# Editing a nanobody against an Ignatzschineria transporter

The target is a transporter from Ignatzschineria, possibly just one domain of it, and the starting binder is a nanobody.

Target sequence: MQKVSARNQLVGKVSAIFEGSVNNEVIVTLDNGDELVTVITKQSCSTLDIAIGTKVMAIIKAPWVVLASPDCQWQFSARNQFEGTITSVMEGAVNSTIHFTTSKGLTLCAVVTNESVEGMGLEKGKDILGLVKASSIILATEKH

Starting design: EVQLVESGGGLVQAGGSLRLSCVASGIIDSDSVLAWYRQPPGNERDWVATIVEDLAFYADSVKGRFTVSRDNAKNTLYLQMNSLEPEDTATYYCWDQRRSIWGQGTLVTVSS

Predicted starting complex, target first:
Amino acid sequence: MQKVSARNQLVGKVSAIFEGSVNNEVIVTLDNGDELVTVITKQSCSTLDIAIGTKVMAIIKAPWVVLASPDCQWQFSARNQFEGTITSVMEGAVNSTIHFTTSKGLTLCAVVTNESVEGMGLEKGKDILGLVKASSIILATEKH
Amino acid sequence: EVQLVESGGGLVQAGGSLRLSCVASGIIDSDSVLAWYRQPPGNERDWVATIVEDLAFYADSVKGRFTVSRDNAKNTLYLQMNSLEPEDTATYYCWDQRRSIWGQGTLVTVSS
């Protein structure tokens, strides 16, 4: 039974932690082998008892996945840049839901405006770059 | 609680075919993200194919030879493997991304 409303619920294990002054960079190796970079407060790491090997769920809202063309002339500050191929485009009234799949088989969901779909030519089979800020990712651990 | 069980693996000669099945103990709906992976002996698990709704994507190494499909009435994911080569030798796993569950695996051995 689903208990979280976000469309991207990605399970993995903590594979590295880089301690900062206020925040920690927490690297998660997802079940399929893709890696995810997260940035969470030191207090949250402590409260969730996050350590290397900890099972976590990474939560990413679909509207917070930014899509870019792989041949774009800009470089991006987002720490997560997923190269993939669009697997579906579901048009809604104002926004479209886009699924894309990485070369390691992770499928991510983005929500973009219908104007962006037309302007970028988003369609099944198109190569795409999915951008996710490390600080936008919520980490969850299992309750006891 | 959903479990995934693979079957259909075995020993086959190069050029042969096998069909793998992955049966779920729970409902697989149309928006489920389902995938096949394989783990060659002594190597990491590699992605093979994904199906979302009726739309399938394949790793380059298997395009044109493998076909993934699903039968929602039977809660079953299939992998049809044709023109098998010795490098296809691996344990094959099915994966349900949302539920974060793997099957136990089924061994495919392709002999020359």

Residues are numbered sequentially along each chain, without an antibody numbering scheme. Every structure is computed, as is every binding verdict drawn from its interface; nothing is measured.

The nanobody sits against strands and neighboring loops of the target. In CDR2, L55 and F57 cover the target's T85, T87, S88 and K124. V33 in CDR1 and Q97 in CDR3 meet the target's T107, while W95 and S100 in CDR3 reach its V11, D31 and N32. The framework joins in, with Y37 and W47 against the target's S103 to G105 stretch and W102 beside its D31.

Each step edits the incumbent, the best design so far, and is compared with it.

## Step 1: W to N at position 95

Problem: The binder's W95, in CDR3, rests against the target's D31 and N32. Can a small amide serve beside these polar residues?

Solution: The variant is far less likely to bind, by the model, and is dropped. It has no reliable placement, so its contacts are unknown. The broad indole ring probably supplies a surface that asparagine cannot.

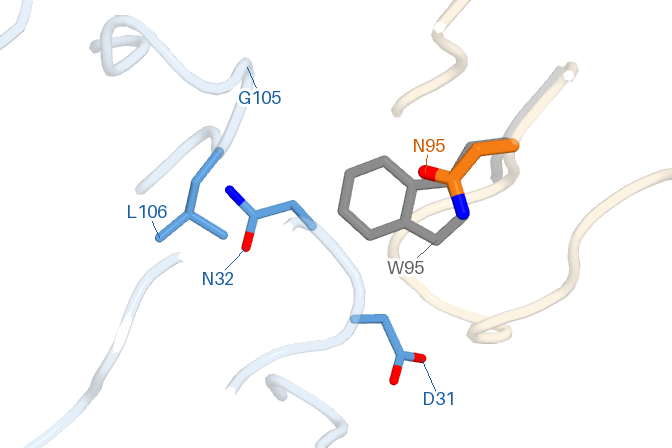
W to N at position 95 near the target's D31, N32, G105 and L106, with the old side chain gray, the new one orange and target residues blue. Each close-up shows one of several predicted models, with close polar atoms joined by dashes; the text follows the consensus of the predictions, so the two can differ.

## Step 2: T to I at position 50

Problem: T50, in CDR2, only grazes the target's T101, G105 and T107. What does a larger, nonpolar side chain do here?

Solution: Predicted affinity falls sharply, and T50 stays. The model cannot place this variant with confidence. Such light starting contacts do not explain the loss, though crowding or the missing hydroxyl could contribute.

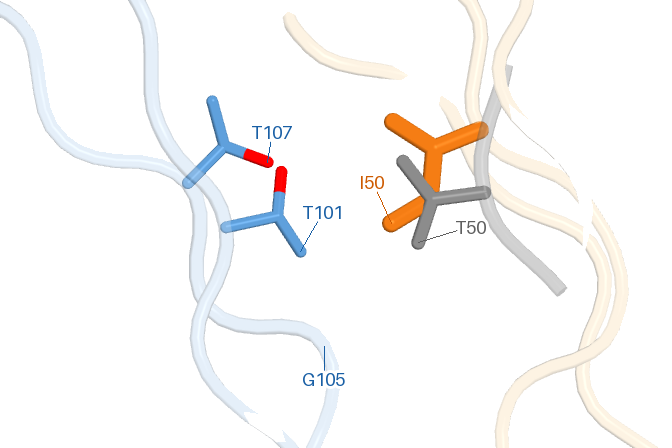
T to I at position 50, with the target's T101, G105 and T107.

## Step 3: Q to F at position 97

Problem: Q97, in CDR3, lies against the target's T107 and hydrogen bonds to its backbone. How does an aromatic ring compare?

Solution: This is a much poorer predicted binder, so the incumbent stands. No dependable pose emerges. Phenylalanine's side chain cannot form that hydrogen bond, which may be what holds this part of CDR3 to the target.

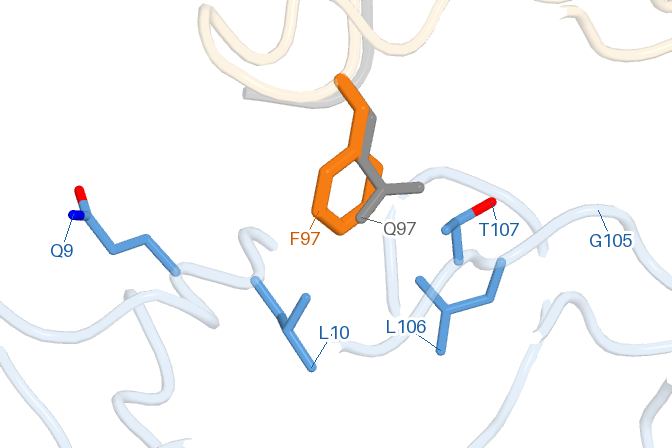
Q to F at position 97, with the variant laid onto the earlier design's pose beside the target's Q9, L10, G105, L106 and T107.

## Step 4: V to I at position 52

Problem: V52, in CDR2, makes faint contact with the target's T87 and T107. Does one more carbon matter?

Solution: The rank is about the same, and V52 remains. I52 reaches the target's H99, but that contact brings no clear benefit in this design.

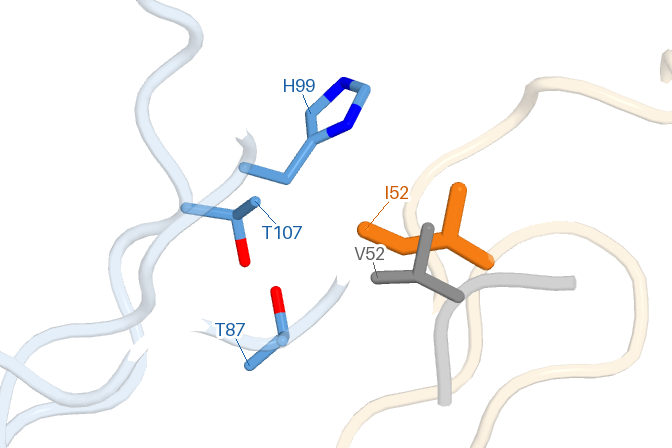
V to I at position 52, with the target's T87, H99 and T107.

## Step 5: F to I at position 57

Problem: F57, in CDR2, lies across the target's T85, T87 and K124. What happens when a branched aliphatic side chain replaces the ring?

Solution: The variant ranks higher and becomes the incumbent. I57 keeps T85 and T87 and exchanges K124 for the target's T101. Elsewhere, the binder's T50 and V52 settle against T101 and T87, respectively, and its E53 hydrogen bonds to S88. The binder's Y37, L55 and W95 lose packing against K104, S88 and D31, respectively. A compact side chain may fit these threonines better, letting CDR2 reseat.

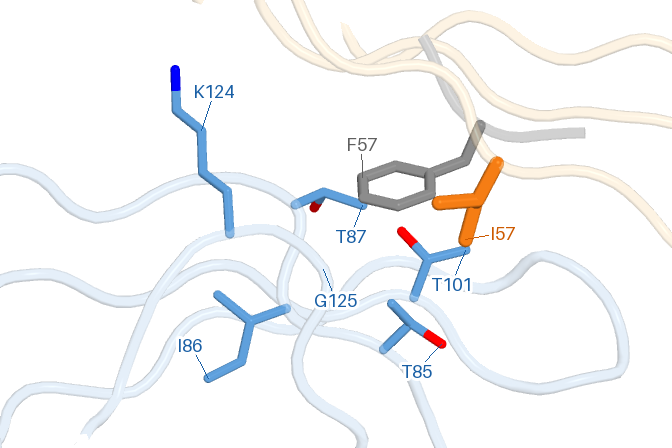
F to I at position 57, with the target's T85, I86, T87, T101, K124 and G125.

## Step 6: Q to A at position 97

Problem: The binder's Q97 still touches the target's T107 and bonds to its backbone. Is a methyl group enough here?

Solution: The design ranks far worse and is set aside, with its binding position uncertain. Alanine and phenylalanine differ greatly in size, yet both lack glutamine's amide, which points to the hydrogen bond as the shared loss.

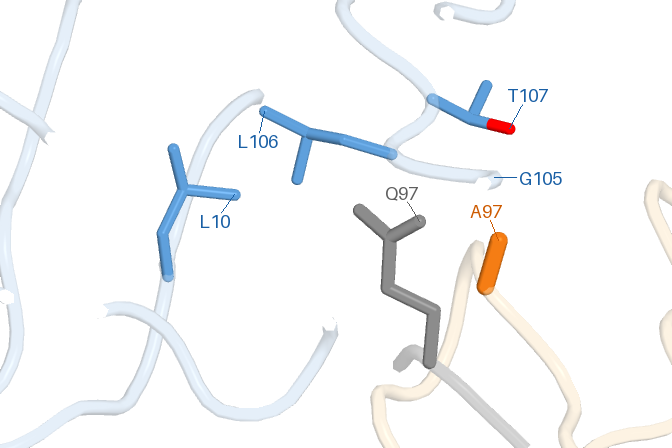
Q to A at position 97, with the target's L10, G105, L106 and T107.

## Step 7: S to T at position 100

Problem: In the incumbent, CDR3's S100 contacts the target's V11. What comes of adding a methyl group?

Solution: Predicted affinity is essentially unchanged, so S100 is retained. T100 touches both V11 and D31. Threonine remains small and keeps a hydroxyl, which probably makes it an even exchange.

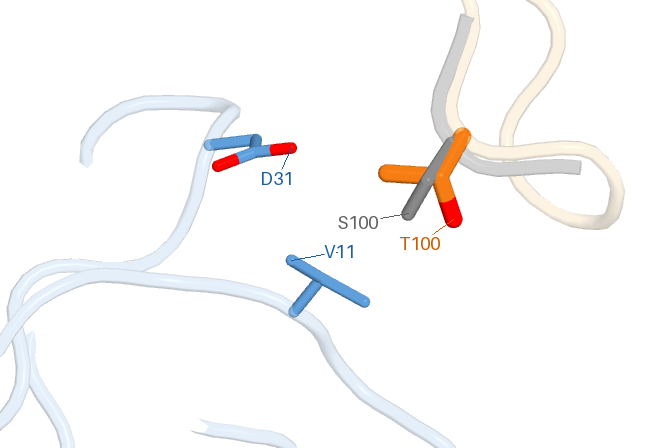
S to T at position 100, with the target's V11 and D31.

## Step 8: V to I at position 52

Problem: With I57 in place, the binder's V52 rests on the target's T87. How does isoleucine fare in this setting?

Solution: The result is a better predicted binder and the new incumbent. I52 spans the target's T87 and H99. The binder's Y37 regains packing against K104 and hydrogen bonds to the G105 backbone, while its W47 shifts from S103 to T101. The contact of its T50 with T101 and the bond from its E53 to S88 disappear. The same edit was neutral alongside F57, so its value appears to depend on how CDR2 is seated.

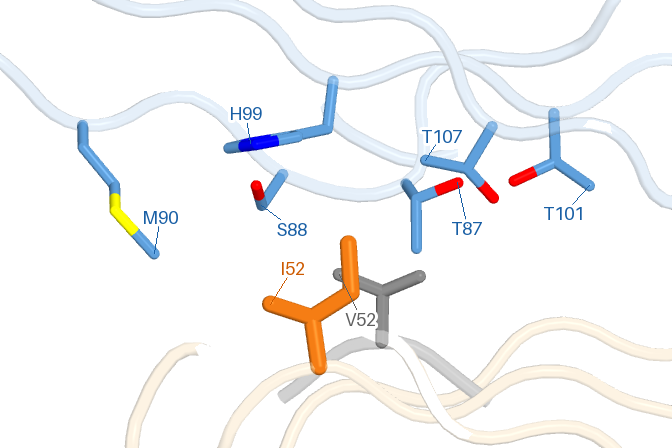
V to I at position 52, with the target's T87, S88, M90, H99, T101 and T107.

## Step 9: L to D at position 55

Problem: L55, in CDR2, leans on the target's S88 and K124. What is the effect of a short acidic side chain?

Solution: Predicted affinity rises, and the edit is carried forward. D55 keeps both contacts and adds a salt bridge with K124. A polar group likely suits the lysine's charged tip better than leucine's hydrocarbon does.

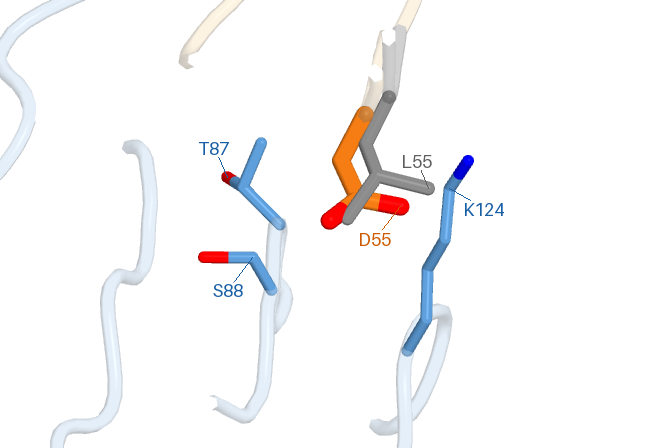
L to D at position 55, with the target's T87, S88 and K124.

## Step 10: A to T at position 56

Problem: A56, in CDR2, hydrogen bonds through its backbone to the target's K124. Does the side chain make a difference?

Solution: The variant ranks about level with the incumbent, which stays. T56 only brushes K124, without the hydrogen bond, while the binder's D55 gains contact with T87. These changes may offset each other, or both may matter little.

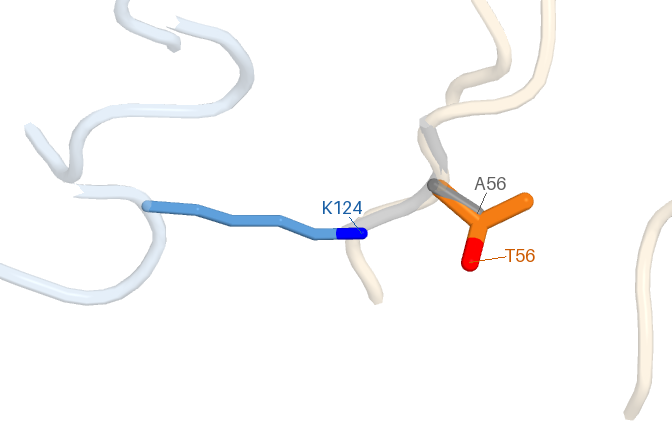
A to T at position 56, with the target's K124.

## Step 11: D to Q at position 55

Problem: The binder's D55 touches the target's S88 and forms a salt bridge with K124. How does a neutral amide compare?

Solution: By the model, binding is about as likely as before, and D55 is kept. Q55 contacts S88 and hydrogen bonds to K124, while the binder's Q97 loses its packing against T107. A polar partner for the lysine seems sufficient, even without a charge.

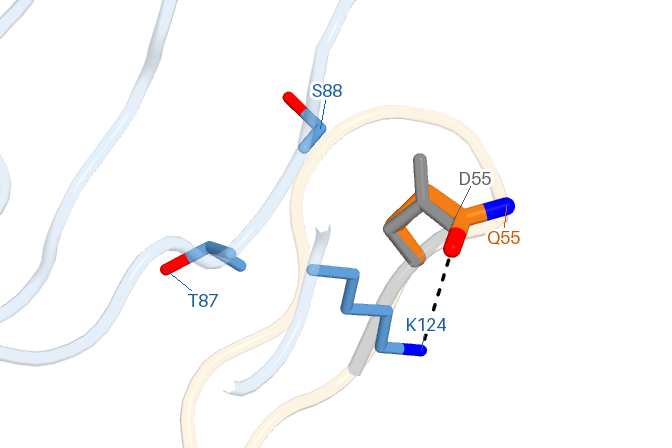
D to Q at position 55, with the target's T87, S88 and K124.

## Step 12: S to L at position 100

Problem: The binder's S100 now touches the target's V11 and hydrogen bonds to D31. What does leucine make of these neighbors?

Solution: It ranks lower and is not adopted. L100 keeps the V11 contact but cannot bond to D31. Since threonine was tolerated earlier, a small hydroxyl-bearing residue probably suits this spot beside an acid better than a bulky nonpolar one.

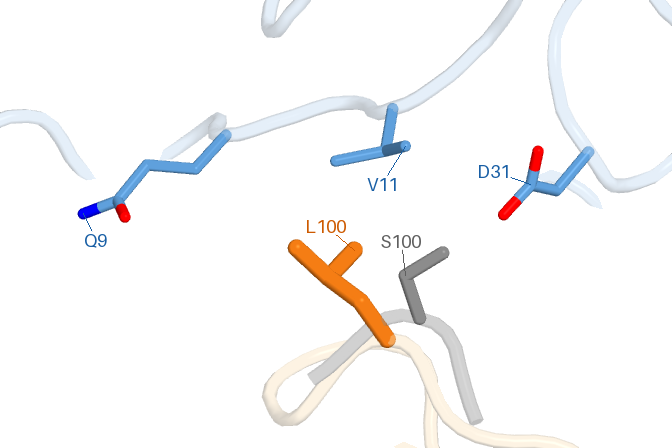
S to L at position 100, with the target's Q9, V11 and D31.

## Step 13: I to L at position 52

Problem: The binder's I52 lies against the target's T87 and H99. Does the position of the branch matter?

Solution: The ranking hardly moves, and I52 stays. L52 holds H99 but gives up T87, suggesting that nonpolar bulk near H99 counts for more than exact shape.

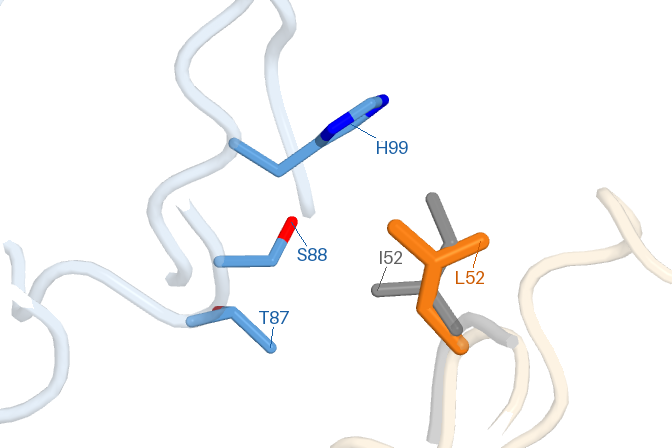
I to L at position 52, with the target's T87, S88 and H99.

## Step 14: D to E at position 55

Problem: The binder's D55 sits by the target's S88 and pairs with K124. What changes with a longer acid?

Solution: The two are comparable predicted binders, so the incumbent continues. E55 makes the same contacts, including the salt bridge. Lysine's flexibility probably accommodates either length.

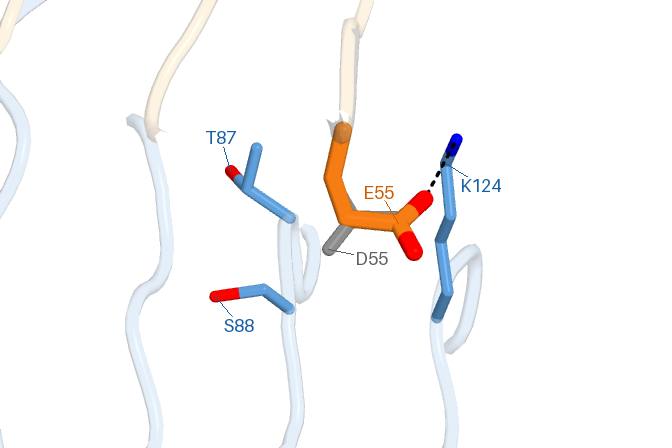
D to E at position 55, with the target's T87, S88 and K124.

## Step 15: I to Y at position 57

Problem: The binder's I57 meets the target's T85, T87 and T101. How does a ring bearing a hydroxyl do among threonines?

Solution: The variant is less likely to bind, by the model, and I57 remains. Y57 keeps those contacts and even adds a hydrogen bond to T85, so contacts alone do not explain the drop. Phenylalanine also trailed isoleucine, hinting that aromatic rings fit this patch less well.

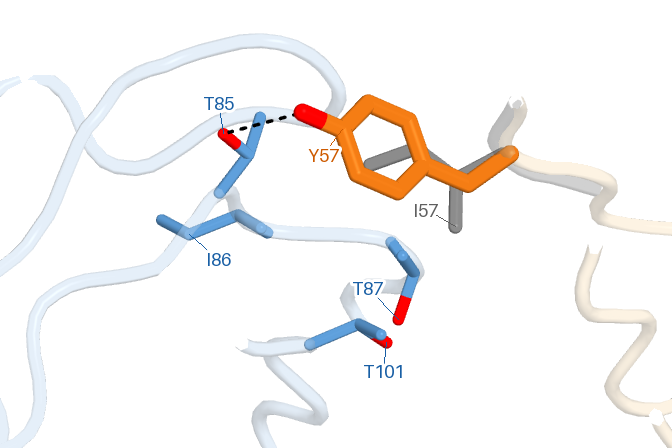
I to Y at position 57, with the target's T85, I86, T87 and T101.

## Step 16: I to E at position 52

Problem: The binder's I52 covers the target's T87 and H99. What does an acid do beside the histidine?

Solution: Predicted affinity falls, and the edit is discarded. E52 touches H99 and hydrogen bonds to it, but loses T87, and the binder's D55 leaves S88. Leucine lost T87 without penalty, so the likelier cost is stripping water from a charged group.

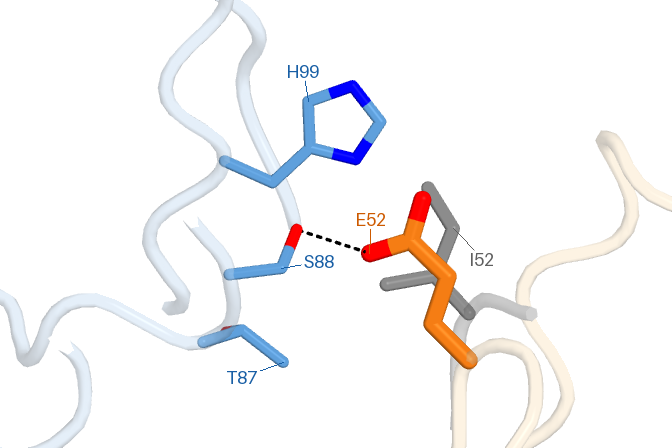
I to E at position 52, with the target's T87, S88 and H99.

## The resulting design

The best design comes from step 9 and carries F to I at position 57, V to I at position 52 and L to D at position 55, all in CDR2. It ranks far better than the start, and its predicted interface is confident.

Final design: EVQLVESGGGLVQAGGSLRLSCVASGIIDSDSVLAWYRQPPGNERDWVATIIEDDAIYADSVKGRFTVSRDNAKNTLYLQMNSLEPEDTATYYCWDQRRSIWGQGTLVTVSS

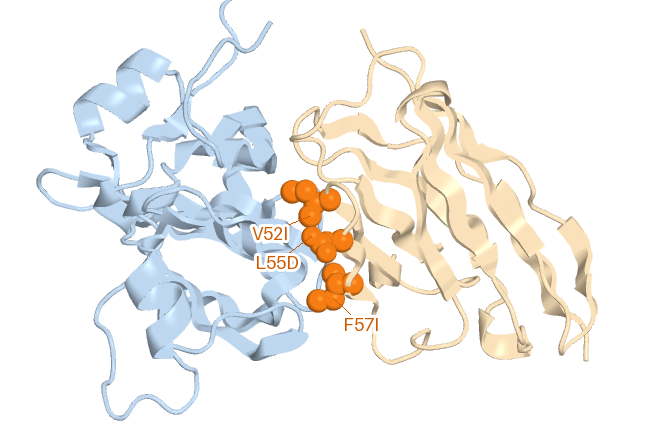
The whole final complex, with the target pale blue, the binder pale orange and side chains that differ from the start as orange spheres.

## What this target wants from a binder

The predictions favor keeping the binder's W95 against the target's D31 and N32, Q97 bonded to the T107 backbone, and T50 unchanged. Every replacement tried at these positions is very costly. The binder's V33, Y37 and W47 also line the interface, though no edit tests them.

In CDR2, the model prefers isoleucine at position 57 against the target's threonines and, with that in place, isoleucine or leucine at 52 against H99. Position 55 favors a polar partner for the target's K124, with D, E and Q about equal. Position 56 accepts A or T, and position 100 in CDR3 accepts S or T.

The predictions argue against aromatics at 57, glutamate at 52 and leucine at 55 or 100. An added hydrogen bond is no guarantee of progress: Y57 and E52 each gain one and still rank lower.